# Editing a nanobody against a TIGR02444 family protein

The target is a TIGR02444 family protein from Sphingomonadales, possibly a single domain of it: MTVARLSREACSLWQFSLAVYEQPQVPPACLMLQDCYGVDVNLLLYAGWRAWRGDALSDAGCVSALRRSDIWRQELVFPLRALRRRAGDLARENPGFAQAYAAVKSCELELEKQQQAMLADGWVHDQGAEADIATTLQVFAASMGIIEEGEVKPALATITAAMESIAR

The starting nanobody, numbered sequentially along its chain: QVQLQESGGGLVQAGGSLRLSCAASGSTFSDLIMGWYRQAPGKQRELLASISYYGGTWYADSVKDRFTISRDNAKNTVYLQINSLKPEDTAVYYCNSAEQLGFSWGQSYWGQGTQVTVSS

Predicted complex (target, then binder):
Amino acid sequence: MTVARLSREACSLWQFSLAVYEQPQVPPACLMLQDCYGVDVNLLLYAGWRAWRGDALSDAGCVSALRRSDIWRQELVFPLRALRRRAGDLARENPGFAQAYAAVKSCELELEKQQQAMLADGWVHDQGAEADIATTLQVFAASMGIIEEGEVKPALATITAAMESIAR
Amino acid sequence: QVQLQESGGGLVQAGGSLRLSCAASGSTFSDLIMGWYRQAPGKQRELLASISYYGGTWYADSVKDRFTISRDNAKNTVYLQINSLKPEDTAVYYCNSAEQLGFSWGQSYWGQGTQVTVSS
């Protein structure tokens, strides 16, 4: 999907996320937040996307999003990630598992696309608020109880700058 | 799945230079975004630089005039050239890799760290 197509059709959550992730500092910051602090990166991208559009999540919206994410991750994401890691180990030892490993990775990608589609279609019902990206991401982290933890604020600042660089 | 081994740290006088190296094994290097973090005693671990497989780079403002990240894809190795060192650069330096599979399905890998000590 090109930048020109994004401009004509309004930037979707998926296209916003791709543009943010093309910046080399973003995956390390997001994956650190995920692995060390339990952040759902798709919710973080969604929260930033809403604010970027001028329709930021409220405090209540952040809490609601976190509850939905927890169920989604426990039922689908975590089991599939464990399977992918095991399939990857098998594929390294035996090339005959390469296609199975690729299939599991493709399944993960499709679930990620589906989560973002559900988010974009109102999976989290929230009227929205006026707030900038920085404020919204800080509220999101505060709702998780992690805003004062070590690397969280610097990581959020890095991600915020990356999101702010995306043309509206 | 990915193993990272740093080298090149040590004691250096202020104004000096070091070249840190990080060799990666155990996964497809082309799927990895490589980076360098540092952590001084009592401080937060901070991302200094990152580099994509195709050579796109990013630097934290605090180091962008003095540090250079590079990668040699044939050797599965990433480098951090650290110049004009100051005592405040004293820290453990960590190699990091981010295996990007979509946005949330990848994971981070970390080396054990290499000490850089800058004397005044």

Every structure and outcome here is a computer prediction of the interface, and none comes from a lab measurement.

## CDR3 at position 101

What does L101N do? In the starting design, our first template, this CDR3 leucine rests against the target's R84 and K105.

Result: The modelled interface deteriorates. Asparagine still touches K105 and hydrogen-bonds to its backbone and to target E108, but leaves R84. Arginine and lysine have long, greasy stems, and covering them is probably worth more than the new polar bonds.

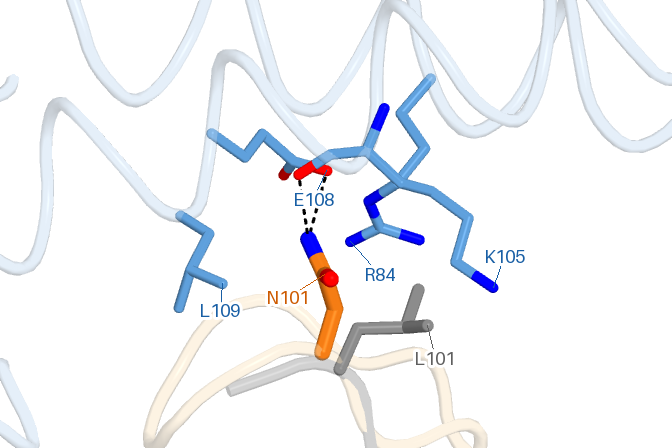
L101N near target R84, K105, E108 and L109, with the old side chain gray, the new one orange and the target's residues blue. Throughout, dashed lines are the polar contacts of just the one model drawn; only those that persist from model to model count as bonds in the text.

## CDR2 and the later part of CDR3

What happens when W58F and S108L come together? W58 in CDR2 has no consistent partner, and S108 in CDR3 only grazes target D35.

Result: The pair is predicted to strengthen binding and joins the template. F58 meets target Q25, while L108 settles against P28, L31 and M32. The binder's I33 and Q100 also pick up target P24 and P27, respectively. Leucine on a hydrophobic patch is a plausible source of the gain, though neither edit is tested alone.

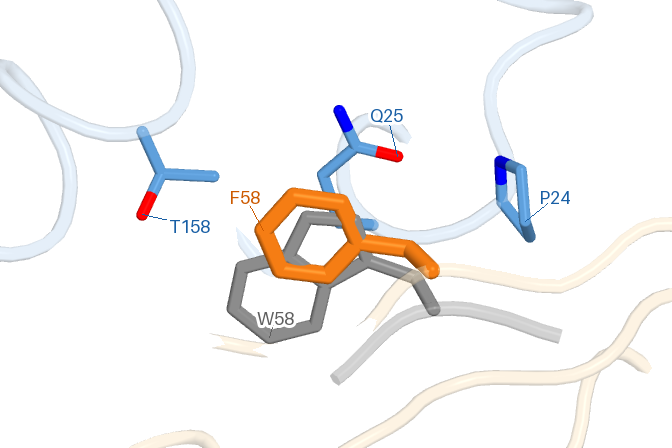
W58F beside target P24, Q25 and T158.

How does S52N fare? This CDR2 serine brushes target P24.

Result: The prediction is essentially unchanged, and the template keeps serine. Asparagine only skims target E22 and P24, apparently finding no firm partner for its amide.

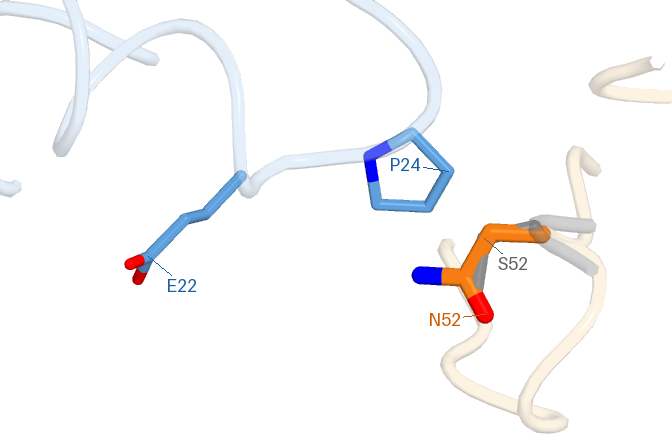
S52N with target E22 and P24.

What about Q107E? At this stage the CDR3 glutamine makes only light contact with target L31, R84 and R85.

Result: Computed binding goes up, and E107 is carried forward. Glutamate forms salt bridges with both R84 and R85, and the binder's S50 gains contact with target Q25. Since glutamine and glutamate are nearly the same shape, the negative charge is the likely cause.

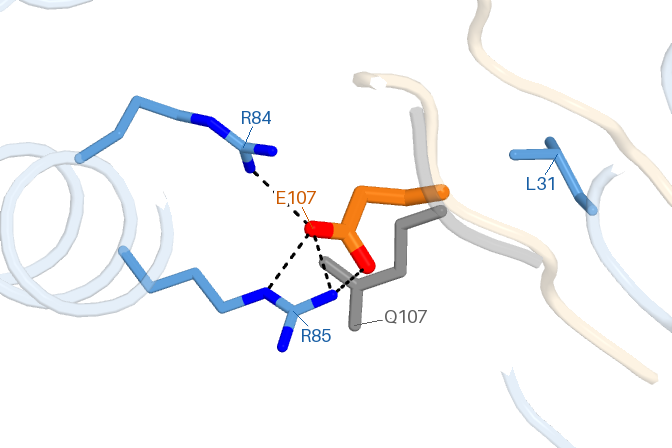
Q107E next to target L31, R84 and R85.

How do G56L and L108I work as a pair? G56 in CDR2 just reaches target P24, and L108 lies across P28, L31 and M32.

Result: This design underperforms the template in silico. L56 now leans on P24, while I108 keeps P28 and L31 but loses M32. Isoleucine branches closer to the backbone and may cover the patch less well, although replacing the glycine could also be costly.

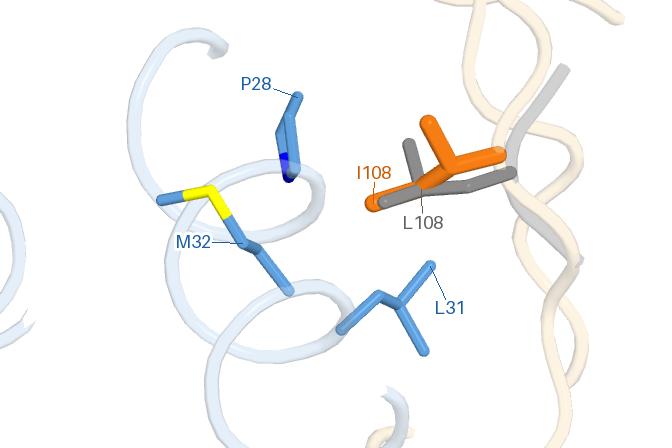
L108I with target P28, L31 and M32.

## The middle of CDR3 and nearby CDR2

What follows from W105G? The CDR3 tryptophan touches target V77, R81, E108, L111 and E112. It also hydrogen-bonds to the backbone of target E108, and its own backbone bonds to R84.

Result: The modelled interface improves, so G105 enters the template. Of those contacts, only the backbone bond to R84 survives. The binder's S104 gains a hydrogen bond to target R81, while Q100 loses Y21. Removing the bulky ring may let the loop settle more comfortably, an effect that the tryptophan's many contacts would not suggest.

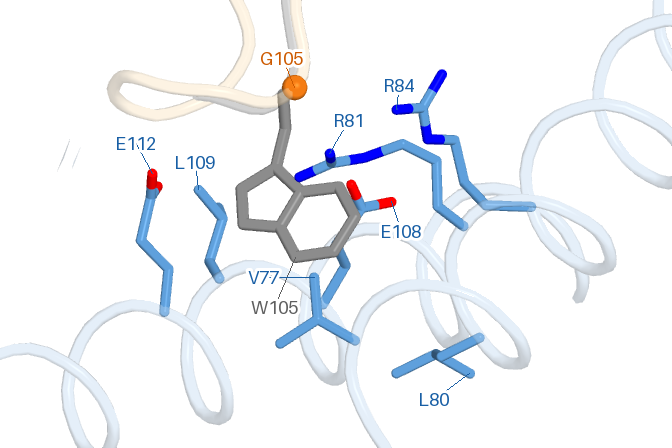
W105G among target V77, L80, R81, R84, E108, L109 and E112.

What do S52A and E99K do together? S52 still brushes target P24, and E99 in CDR3 grazes L31.

Result: The combination outperforms the template in silico, and both edits are kept. A52 touches P24 as lightly as serine does, and K99 has no lasting contact with the target. The contacts do not explain this gain, and neither edit can be credited separately.

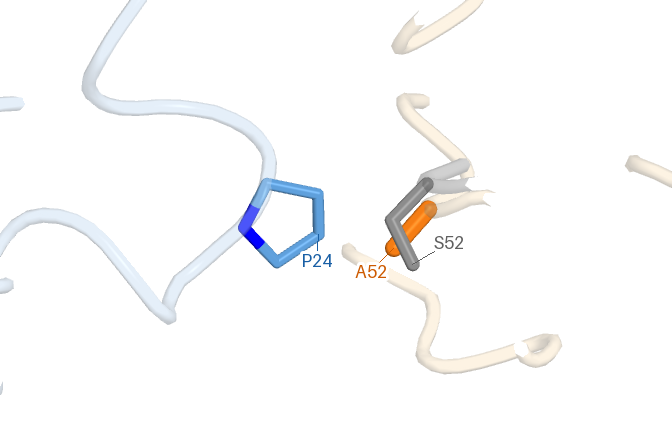
S52A beside target P24.

What is the effect of G102R with E107Y? G102 in CDR3 lightly touches target Y21, L109 and E112, while E107 pairs with R84 and R85.

Result: Computed binding drops sharply. R102 reaches target W14, and Y107 hydrogen-bonds to target R84 and Y101, but the salt bridges are gone. New framework contacts, Q44 with target P154 and L47 with Q25, do not compensate. Both the lost charge and the added bulk at 102 could contribute.

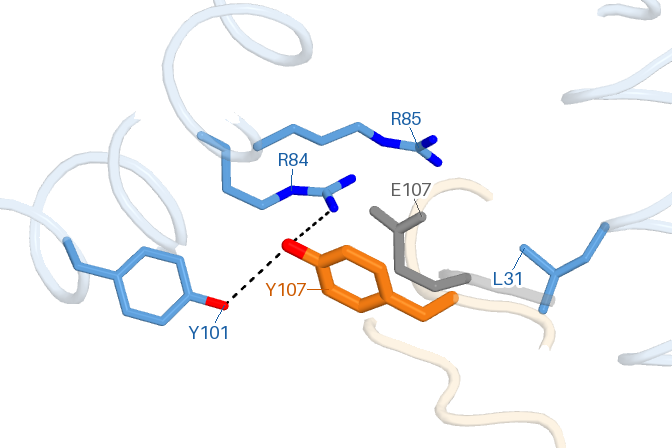
E107Y with target L31, R84, R85 and Y101.

And G102N on its own? It replaces the same glycine, close to target Y21, L109 and E112.

Result: The edit is predicted to weaken binding greatly. N102 presses against E112, and the binder's G105 loses its backbone bond to target R84. The loop may need glycine's small size or its unusual backbone freedom here.

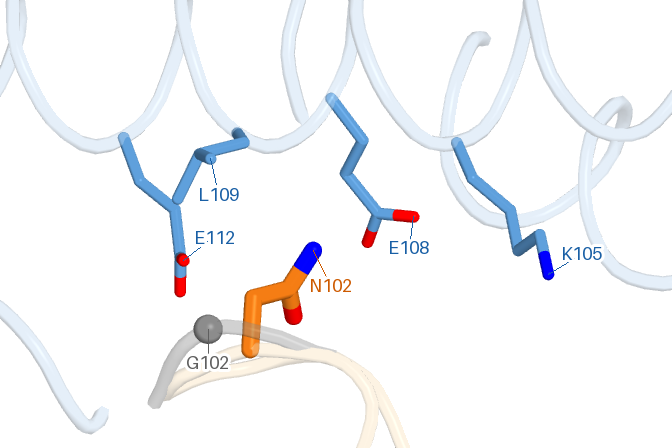
G102N near target K105, E108, L109 and E112.

## Position 50 and the CDR3 contacts

What does S50H change? This CDR2 serine sits against target P24 and Q25.

Result: The modelled interface holds about level, so the template stays as it is. Histidine retains both contacts and adds P28. There seems to be room for the ring, but little reward for it.

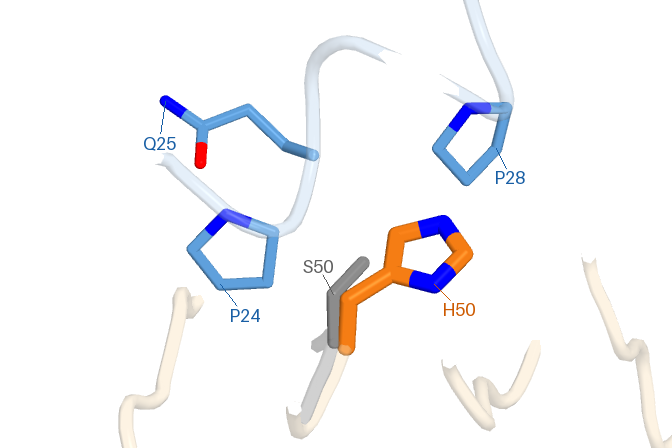
S50H with target P24, Q25 and P28.

How does the design respond to L101G and L108S? In the template, L101 covers target R84 and K105, and L108 covers P28, L31 and M32.

Result: The modelled interface deteriorates badly. G101 has no stable contact, and S108 keeps only L31. The binder also loses the E107 salt bridge to R85 and the S50 contact with Q25, though L47 now touches Q25. Stripping away hydrophobic surface at both sites probably loosens the loop, with each edit's share unknown.

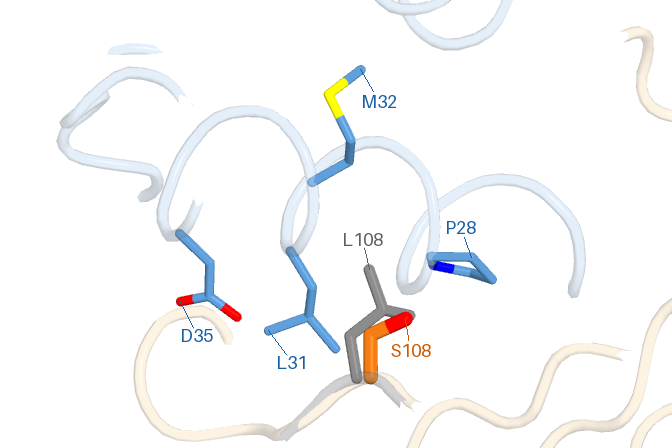
L108S beside target P28, L31, M32 and D35.

What happens with G102Q? The template's glycine again starts with only glancing contacts to target Y21, L109 and E112.

Result: Computed binding goes down, though by less than with asparagine. Q102 lies against target W14, L109 and E112, while the binder's Q100 regains Y21 and L101 reaches target E108. Every replacement tried at 102 makes contacts yet comes with a poorer prediction, suggesting that glycine's value lies in the loop shape it permits.

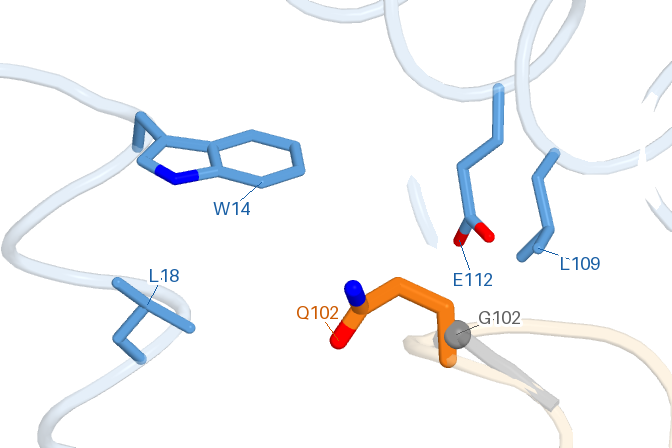
G102Q among target W14, L18, L109 and E112.

What comes of S104A with G106K? In CDR3, S104 hydrogen-bonds through its backbone to target Q34, R81 and E112, and through its side chain to R81 and E112. G106 skims target L31 and R85.

Result: The design underperforms by a wide margin in silico. The nanobody can no longer be placed reliably, so there are no new contacts to interpret. Alanine lacks the serine hydroxyl, and lysine brings bulk and positive charge near R85. Either could be responsible.

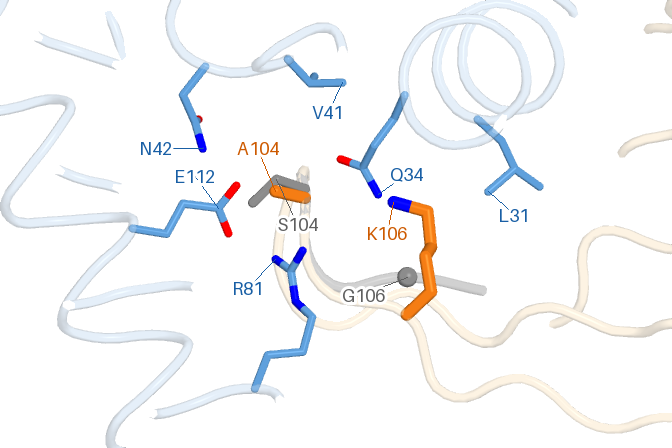
S104A and G106K with target L31, Q34, V41, N42, R81 and E112.

How about I51V with K99L? I51 in CDR2 grazes target P24, and K99 has no regular partner on the target.

Result: These edits are predicted to weaken binding. V51 still grazes P24, and L99 just reaches L31. Elsewhere, the binder's S50 loses target Q25, and E107 loses its salt bridge to R84. The effect looks indirect, perhaps a change in how the loops are supported, and cannot be assigned to one edit.

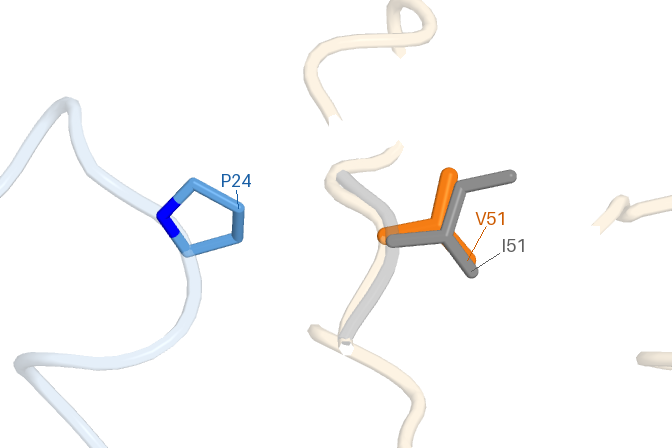
I51V beside target P24.

What do S50L and E107D do in combination? S50 contacts target P24 and Q25, and E107 bridges to R84 and R85.

Result: Computed binding falls steeply, and the nanobody shifts on the target. L50 moves to P28 and L31. D107 keeps the R84 salt bridge and hydrogen-bonds to target Y101, but loses R85. The binder's I33 trades P24 for L31, A52 meets P28 and F58 meets M32, while framework Q44 and R45 let go of target G150 and E151. Aspartate may be too short to span both arginines, or leucine may pull the binder out of place.

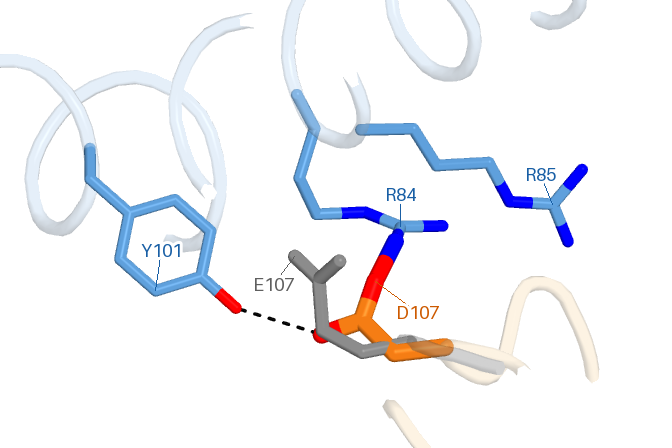
E107D with target R84, R85 and Y101, the old binder laid onto the new pose.

## The whole interface

The best design is the template reached with S52A and E99K, which also carries W58F, W105G, Q107E and S108L. It far outperforms the starting nanobody in silico, and its interface is predicted with confidence.

Its sequence is: QVQLQESGGGLVQAGGSLRLSCAASGSTFSDLIMGWYRQAPGKQRELLASIAYYGGTFYADSVKDRFTISRDNAKNTVYLQINSLKPEDTAVYYCNSAKQLGFSGGELYWGQGTQVTVSS

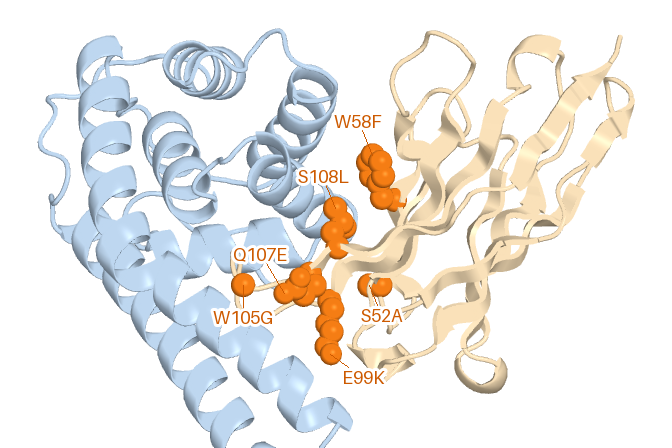
The final complex, with the target pale blue, the binder pale orange and the side chains that differ from the start as orange spheres.

The predictions favor a binder built around CDR3. Its F103, never edited, nestles among target W14, S17, L18, Y21, L45, E112 and Q116, which suggests a site for a large aromatic ring. S104 supplies hydrogen bonds to target Q34, R81 and E112. Leucine at 101 covers the stems of target R84 and K105, glutamate at 107 pairs with R84 and R85, and leucine at 108 fits the P28, L31 and M32 patch. Glycine is preferred at 102 and beats tryptophan at 105.

Around that core, the binder's I33, S50 and F58 line the target's P24 to P27 stretch. Framework Y37 and W110 touch target M32, while Q44 and R45 hold G150 and E151. Positions 50 and 52 tolerate some polar substitutions, and the roles of A52 and K99 remain unexplained.

The predictions argue against adding a side chain at 102 or swapping L101 for asparagine. Designs that alter E107, L108 or the S104 and G106 pair also fare worse, although those edits always come with a second one. Extra contacts alone are a poor guide here, and the favored designs appear to be those that let CDR3 keep its fit.